Tuning an antibody against a bacterial MoaD/ThiS family protein

The target was a bacterial protein of the MoaD/ThiS family, whose members are small sulfur carriers with a ubiquitin-like fold. The site covered a partly hydrophobic patch of strands, the neighboring loops and the glycine-rich C-terminal tail. The binder was an antibody Fv.

Target sequence: MTIRVLNYIYDDKRELTIEADAPLRVRDILNRASIPLDLFGMAIAGGKVLLLDDLVPPGSEVRLIPPVGGG

Starting design: VH: DVKLQESGGGLVQPGGSLKLSCAASGFTSDYYYDSWVRQTPEKRLEWVAYINQYNGRTYYPDTVKGRFTISRDNAKNTLYLQMNSLKEDTAMYYCARLYFRREAGPGMDVWGAGTTVTVSS VL: DIQMTQSPSSLSASLGGKVTITCKASQDVVNILAWYQHKPGKGPRLLIHYASILQPGIPSRFSGSGSGRDYSFSISNLEPEDIATYYCLQLFRRTTFGGGTKLEIK

Backbone model:
Amino acid sequence: MTIRVLNYIYDDKRELTIEADAPLRVRDILNRASIPLDLFGMAIAGGKVLLLDDLVPPGSEVRLIPPVGGG
Amino acid sequence: DVKLQESGGGLVQPGGSLKLSCAASGFTSDYYYDSWVRQTPEKRLEWVAYINQYNGRTYYPDTVKGRFTISRDNAKNTLYLQMNSLKEDTAMYYCARLYFRREAGPGMDVWGAGTTVTVSS
Amino acid sequence: DIQMTQSPSSLSASLGGKVTITCKASQDVVNILAWYQHKPGKGPRLLIHYASILQPGIPSRFSGSGSGRDYSFSISNLEPEDIATYYCLQLFRRTTFGGGTKLEIK
Repeated sequence: MTIRVLNYIYDDKRELTIEADAPLRVRDILNRASIPLDLFGMAIAGGKVLLLDDLVPPGSEVRLIPPVGGG
Repeated sequence: DVKLQESGGGLVQPGGSLKLSCAASGFTSDYYYDSWVRQTPEKRLEWVAYINQYNGRTYYPDTVKGRFTISRDNAKNTLYLQMNSLKEDTAMYYCARLYFRREAGPGMDVWGAGTTVTVSS
Repeated sequence: DIQMTQSPSSLSASLGGKVTITCKASQDVVNILAWYQHKPGKGPRLLIHYASILQPGIPSRFSGSGSGRDYSFSISNLEPEDIATYYCLQLFRRTTFGGGTKLEIK
């Protein structure tokens, strides 16, 4: 099972796919994507806001958003 | 419920300085940034500063960067905006809280009533 | 920065009627967009967030829709209290307000 990650934190918008058999915390997704935690503002999955310790289930699409004011 | 009230507005000369305050009352467990937003005489709204409550990071648009400083006194539950080298900064200044609510998405849910800053010779 | 082009800049409509206001973003704002009501002497009031979610306590005659770069806001069954200026706000990157729409009721 996979999680599709849409990375809006960098200007050149990137997509990547992470192998996951269980839900991952947003912080774990950031670590696997080599994204420093301090560049993270929020994530969006299923129309909901997710923060660093919220879970993203396998088969989901997650959007990573930089901090407001940054960018 | 959280309530916000600004103070410290007034008339200043160009090149002058002014410090705004925003007193907060009430409690929330929600994740938020504190912010300052201004409305110009032309009725346009602009953000001028954010501060992340938890790590202290601050953010400014280019129009005020280097001149304005957002800060917070957690013991007093009060937000500040230090404004220096004032020029085309005449506006109504609002403090607002930008919440990141899971079921609803981000939004500036709570605003003060505003305080007026006039920069005039 | 993301520019938000809000149309129209002013409106006049009848009580009980319906109006629609649009905002077009210069880039995809991924539904991270809110609508505000602003009356003189008060702070702005959040009506709708995440393009279409009604803030608790806001009457259902207010609505929002859209995606990508194109967003709409409507007020149905207009009441006298709806006289105000309305703004969109994108919250995706460095937050930008639309130019506002002044609503009058004749």

H: and L: mark the antibody's heavy and light chains, each numbered sequentially, and residues without a prefix belong to the target. All structures and binding effects here were computed, and it would take experiments to confirm them.

In the starting model, H:F100, H:P106 and L:I32 gathered around M42 on the strands. H:Y33, H:W47, H:Y50, H:Y59 and H:L98 lined the tail from P67 to G70, while L:V30 and L:F92 met Y8. Salt bridges joined H:R57 to D38, H:R102 to D54 and H:E103 to K48. Each step was made on the current lead, initially this design, and compared with it.

1. With H:Y33H and L:F92N, predicted binding was far weaker. H:Y33, in CDR-H1, had rested against V68, and L:F92, in CDR-L3, against Y8 and I65. The variant could not be placed on the target with confidence, so its contacts were unknown. Smaller, more polar side chains probably suited these hydrophobic partners poorly. Both changes were dropped.

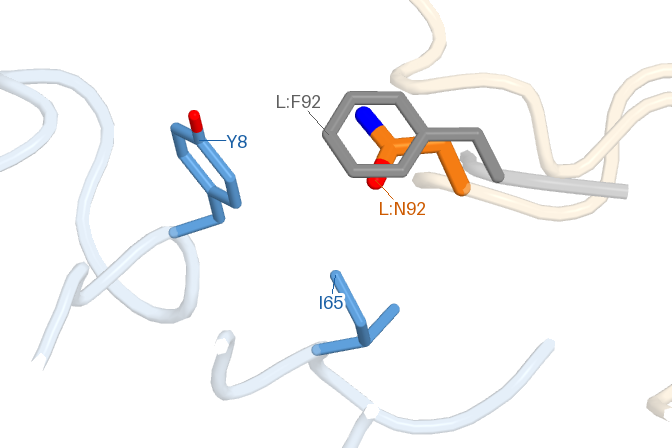
L:F92N beside Y8 and I65, with the old side chain in gray, the new one in orange and target residues in blue. Each close-up shows one of several predicted models, with close polar atoms joined by dashes; some don't hold up in repeat predictions, and the text doesn't count them.

2. H:F100I and H:P106F, both in CDR-H3, came out ahead in the prediction. The isoleucine kept the contact with M42 and traded V68 for L51, while the phenylalanine met M42 as the proline had. L:V30 reached R63, though H:R102 lost a backbone hydrogen bond to V49 and L:R94 stopped packing against G70. Redistributing hydrophobic bulk may have improved the fit around the flexible methionine. The pair became the current lead.

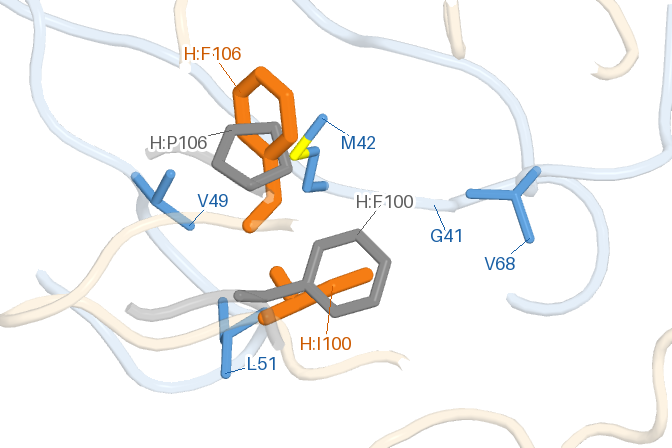
H:F100I and H:P106F with G41, M42, V49, L51 and V68.

3. Predicted affinity was lower with H:R102H and H:F106I. The histidine made a backbone hydrogen bond to V49 but gave up the arginine's salt bridge with D54. The isoleucine still touched M42, and L:Y50 lost G47. Histidine is shorter and mostly uncharged, so the missing charge pair was a plausible cost, as was the smaller side chain at H:106. Neither change was kept.

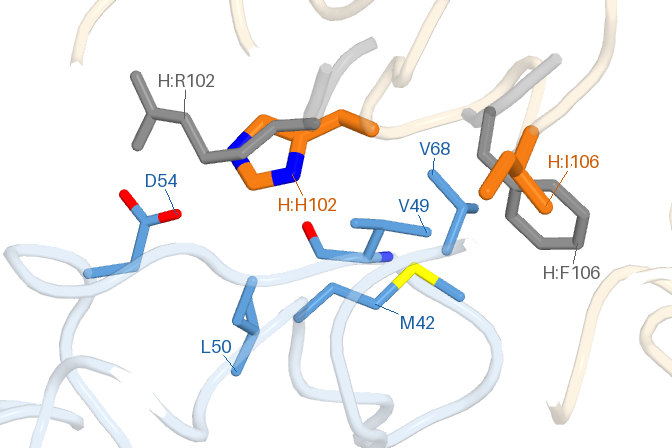
H:R102H and H:F106I with M42, V49, L50, D54 and V68.

4. L:Y50I with L:R93F ranked worse and was discarded. In CDR-L2, the isoleucine retained I44 but lost G47. In CDR-L3, L:R93 had hydrogen-bonded to the backbone of Y8 and Y10 and formed a salt bridge with D11, whereas phenylalanine lay against G70. A nonpolar ring cannot replace those bonds, which may explain part of the decline.

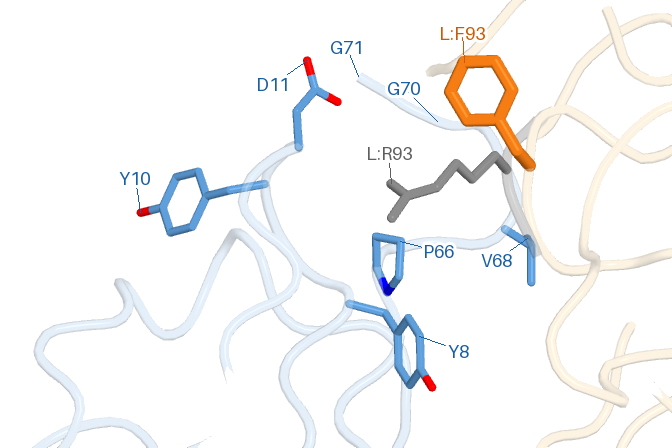
L:R93F with Y8, Y10, D11, P66, V68, G70 and G71.

5. H:Y32N and H:Y50I together were predicted to be harmless. H:Y32 had only grazed G41, and asparagine made no lasting contact. In CDR-H2, H:I50 kept V68 but lost G69, while H:Y33 gained a hydrogen bond to the V68 backbone. A branched hydrophobic residue seemed adequate beside the valine, but with no net gain the current lead stayed.

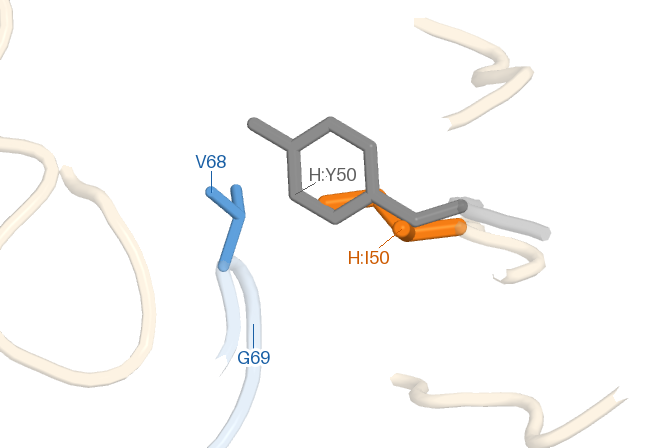
H:Y50I beside V68 and G69.

6. Predicted binding was about the same after H:Y59F and L:R94F, which were not adopted. H:F59 covered G69 and G70 just as the tyrosine had, suggesting that the hydroxyl added little. L:F94 lay against the same glycines, replacing a backbone hydrogen bond to G70, and L:F92 picked up P66. Glycine leaves its backbone exposed to flat rings, so this packing may have offset the lost bond.

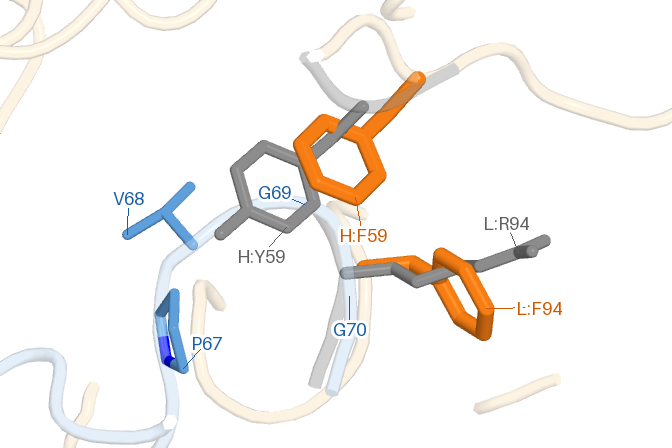
H:Y59F and L:R94F along P67, V68, G69 and G70.

7. L:V30L and L:I32P, in CDR-L1, fell far behind in the prediction. L:V30 had touched Y8 and R63, and L:I32 had sat against M42, I44 and I65. The antibody moved on the target, leaving the leucine at L39 and the proline without a stable partner. H:I100 lost M42, and L:Y50 lost I44 and G47. Proline restricts the backbone and lacks isoleucine's reach, so it may have undone this hydrophobic cluster, though the leucine could have contributed. Both were rejected.

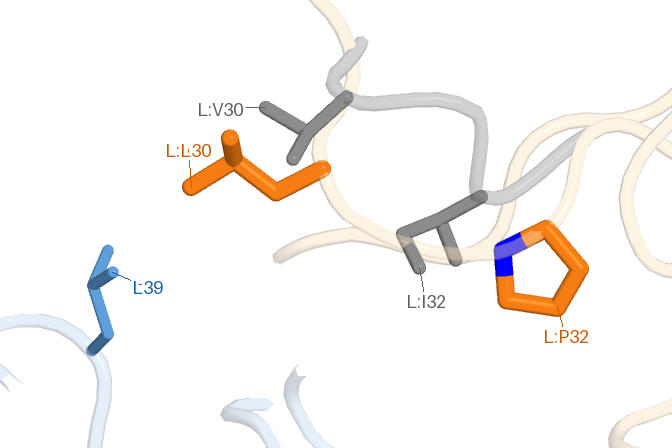
L:V30L and L:I32P with L39, the old binder overlaid on the new pose.

8. The combination of H:Y50G and L:R93P was predicted to be harmful. Glycine gave up V68 and G69, and proline merely brushed G70 and G71 in place of the arginine's bonds to Y8, Y10 and D11. Nearby contacts rearranged: L:L91 gained a backbone hydrogen bond to G69, but H:W47 and H:Y59 lost that residue. As in step 4, losing L:R93 was a likely cost, here alongside lost packing at H:50. The current lead held.

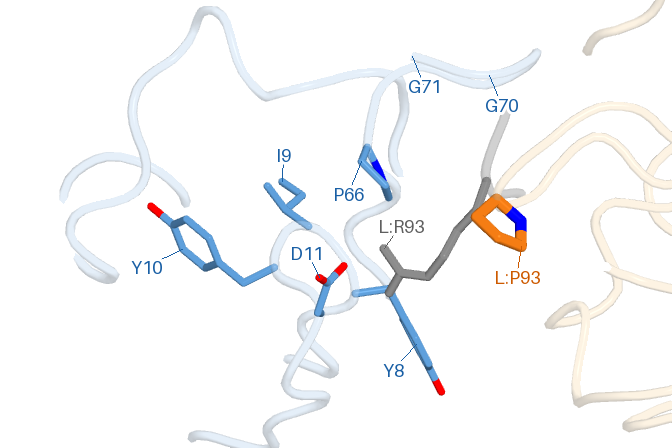
L:R93P with Y8, I9, Y10, D11, P66, G70 and G71.

9. H:Y32D and L:Y50F ranked far worse and were dropped. The aspartate lost only a faint touch on G41, and the phenylalanine still met I44 and G47, so the contacts did not explain the fall. Either the new negative charge or the missing hydroxyl might have been responsible.

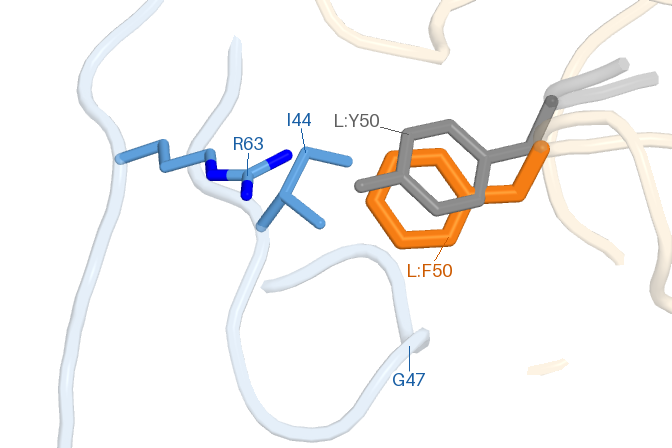
L:Y50F near I44, G47 and R63.

10. Predicted affinity was much lower with H:Y32N and H:R101L, so neither was retained. The asparagine again had no lasting contact, and the leucine skimmed V49 as the arginine had. Because H:Y32N had been tolerated in step 5, suspicion fell on H:R101L. The contacts offered no reason, but the arginine may have supported the shape of CDR-H3 or the charge balance.

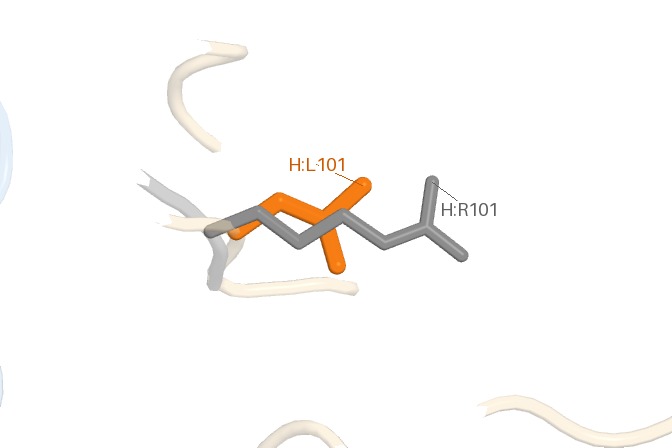
H:R101L, with no target residue close enough to draw.

11. H:R101Y with L:D28E gave much weaker predicted binding and was also set aside. The tyrosine stayed at the fringe of V49, and the glutamate just reached Y8, where the aspartate had had no regular partner. H:I100 gained V49, but L:I32 lost M42 and L:Y50 lost G47. Together with step 10, this suggested an indirect role for H:R101, although L:D28E was not tested separately.

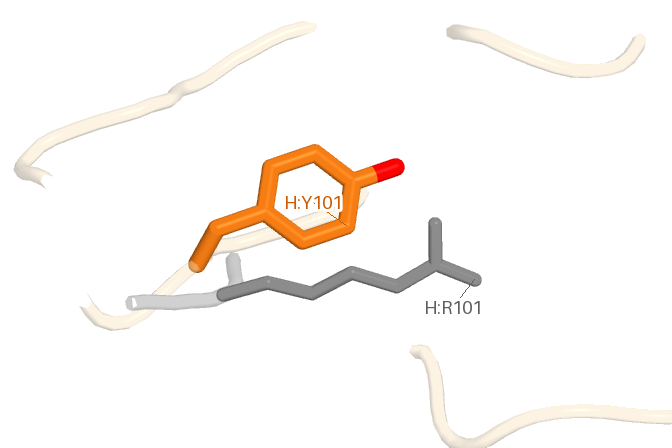
H:R101Y, with the old binder overlaid on the new pose and no target residue close enough to draw.

12. H:I100F and H:R102G came out behind in the prediction, leaving the current lead in place. The restored phenylalanine met V49 instead of the isoleucine's M42 and L51. Glycine only brushed K48 and V49, and the salt bridge with D54 vanished. That loss echoed step 3, though poorer packing at H:100 could also have mattered.

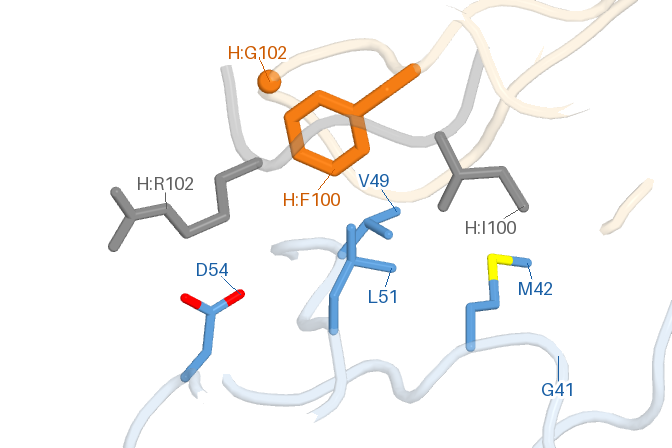
H:I100F and H:R102G with G41, M42, V49, L51 and D54.

13. Predicted binding was stronger with L:F92Y and L:R94G. The tyrosine kept the contact with Y8, added a hydrogen bond to its backbone, and exchanged I65 for K13 and P66. Glycine sat lightly by G69 and G70, without the earlier backbone bond. L:R93 gained a hydrogen bond to the I9 backbone, while L:V30 lost R63. A ring with a polar tip appeared to suit this loop, and glycine may have let CDR-L3 settle. Both entered the current lead.

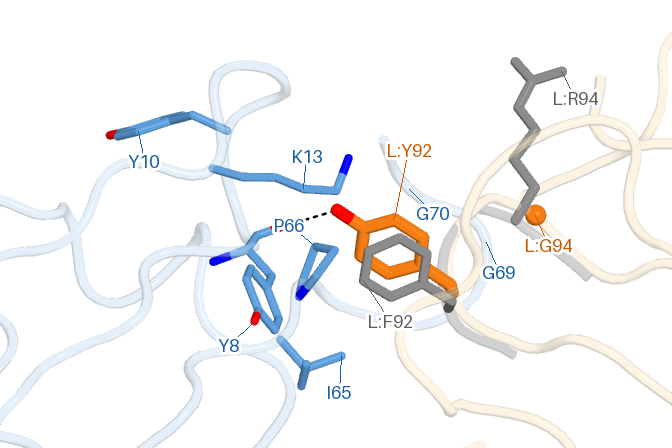
L:F92Y and L:R94G with Y8, Y10, K13, I65, P66, G69 and G70.

14. H:G105E and L:L91G were predicted to be very harmful and were discarded. H:G105 had lain at the edge of V49, and L:L91 had touched V68. No reliable arrangement of the complex emerged. The glutamate may have crowded or reshaped CDR-H3, and the glycine may have left a hollow beside the tail.

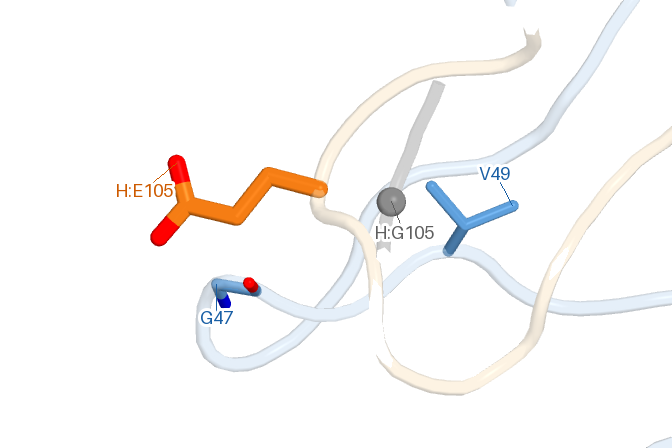
H:G105E near G47 and V49.

15. H:Y54D and L:T95S ranked better and were carried into the current lead. Neither position, in CDR-H2 and CDR-L3 respectively, had a persistent target contact before or after. The contacts therefore left the gain unexplained, though loop shape or overall charge might have played a part.

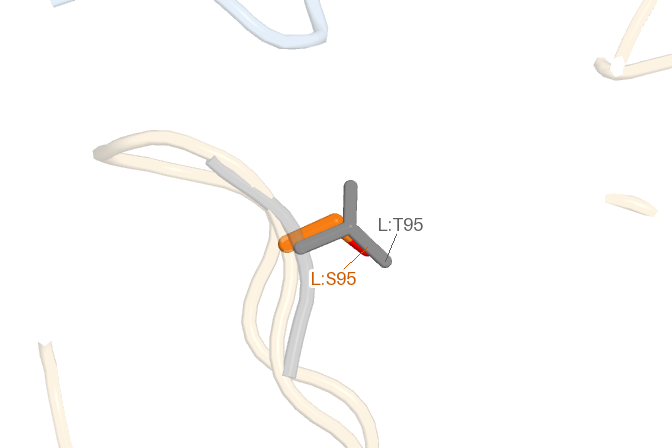
L:T95S, with no target residue close enough to draw.

16. With H:Y33F and L:I53V, predicted affinity was lower. H:Y33 had both leaned on V68 and hydrogen-bonded to its backbone, and phenylalanine did neither. The shorter valine in CDR-L2 lost G47. H:I100 and L:L91 moved onto V68, while H:Y50 lost it and H:Y31 lost L51. The hydroxyl may have helped position the tail, though the valine could have shared the blame. Neither change was kept.

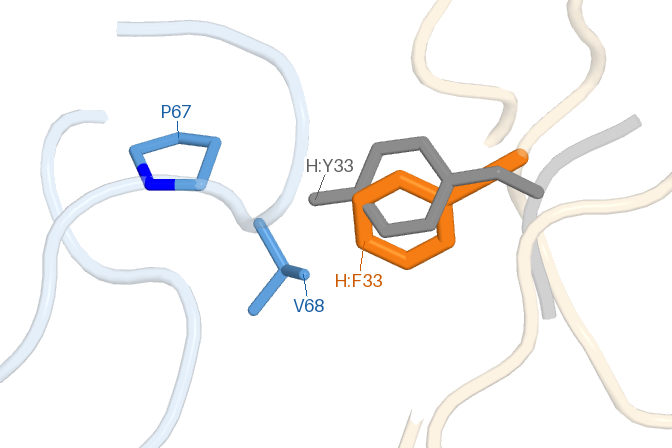
H:Y33F beside P67 and V68.

17. H:Y59R and L:D28L made little difference to predicted binding and were not taken forward. The arginine only skimmed G70, where tyrosine had covered P67, G69 and G70, and the leucine touched K13 as the aspartate had. H:Y33 lost its hold on V68, but H:Y32, H:I100 and L:L91 gained contact with it, which may have compensated.

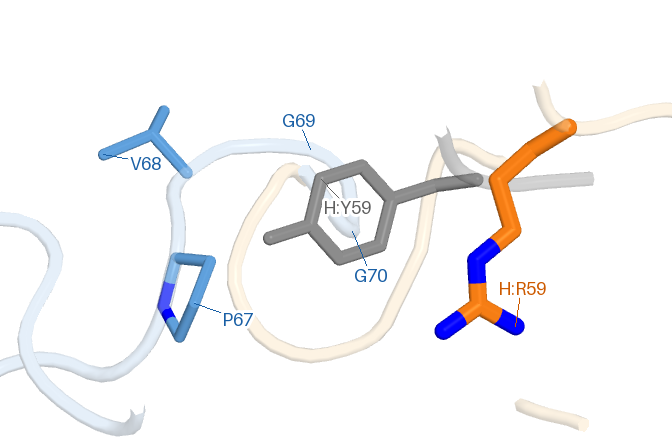
H:Y59R along P67, V68, G69 and G70.

The best design came from step 15 and carried H:Y54D, H:F100I, H:P106F, L:F92Y, L:R94G and L:T95S. It ranked far better than the start, and its interface was predicted with confidence.

Final design: VH: DVKLQESGGGLVQPGGSLKLSCAASGFTSDYYYDSWVRQTPEKRLEWVAYINQDNGRTYYPDTVKGRFTISRDNAKNTLYLQMNSLKEDTAMYYCARLYIRREAGFGMDVWGAGTTVTVSS VL: DIQMTQSPSSLSASLGGKVTITCKASQDVVNILAWYQHKPGKGPRLLIHYASILQPGIPSRFSGSGSGRDYSFSISNLEPEDIATYYCLQLYRGSTFGGGTKLEIK

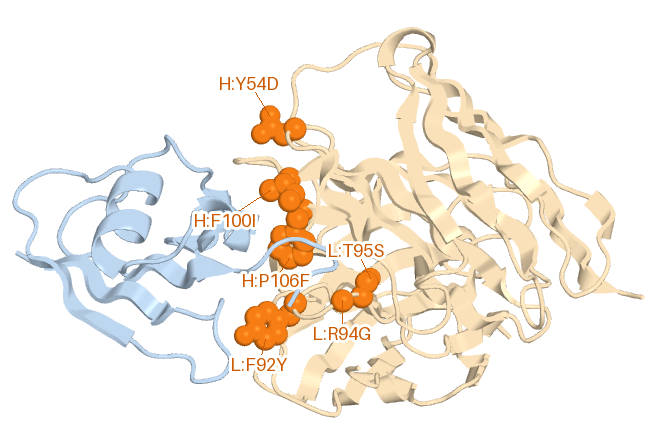
The whole final complex, with the target in pale blue, the binder in pale orange and side chains that differ from the start as orange spheres.

Since changes came in pairs, individual preferences remained inferences. On the strands, the predictions favored hydrophobic side chains: H:I100 and H:F106 against M42, and L:I32 against M42 and I65. Beside them, L:Y50 covered I44 and G47 and, in the final model, hydrogen-bonded to R63. Along the tail, they favored H:Y33, which offered V68 both a ring and a hydrogen bond, with H:W47, H:Y50, H:Y59 and H:L98 supplying further packing. H:50 tolerated isoleucine, and H:59 phenylalanine or arginine.

Around the edges, the predictions favored polar partners: L:Y92 for the Y8 backbone, L:R93 for D11 and the adjoining backbone, and H:R102 for D54. H:E103 paired with K48 but was never varied. L:94 needed no large side chain, as glycine formed a backbone hydrogen bond with G70 in the final model.

The predictions argued against replacing the arginines at L:93, H:102 or even the peripheral H:101, and against removing the tyrosines at H:33 or L:50. Proline at L:32 or L:93, glycine at H:50 or L:91, asparagine at L:92, and acidic residues at H:32 or H:105 all appeared in pairs that ranked worse, making them choices to avoid.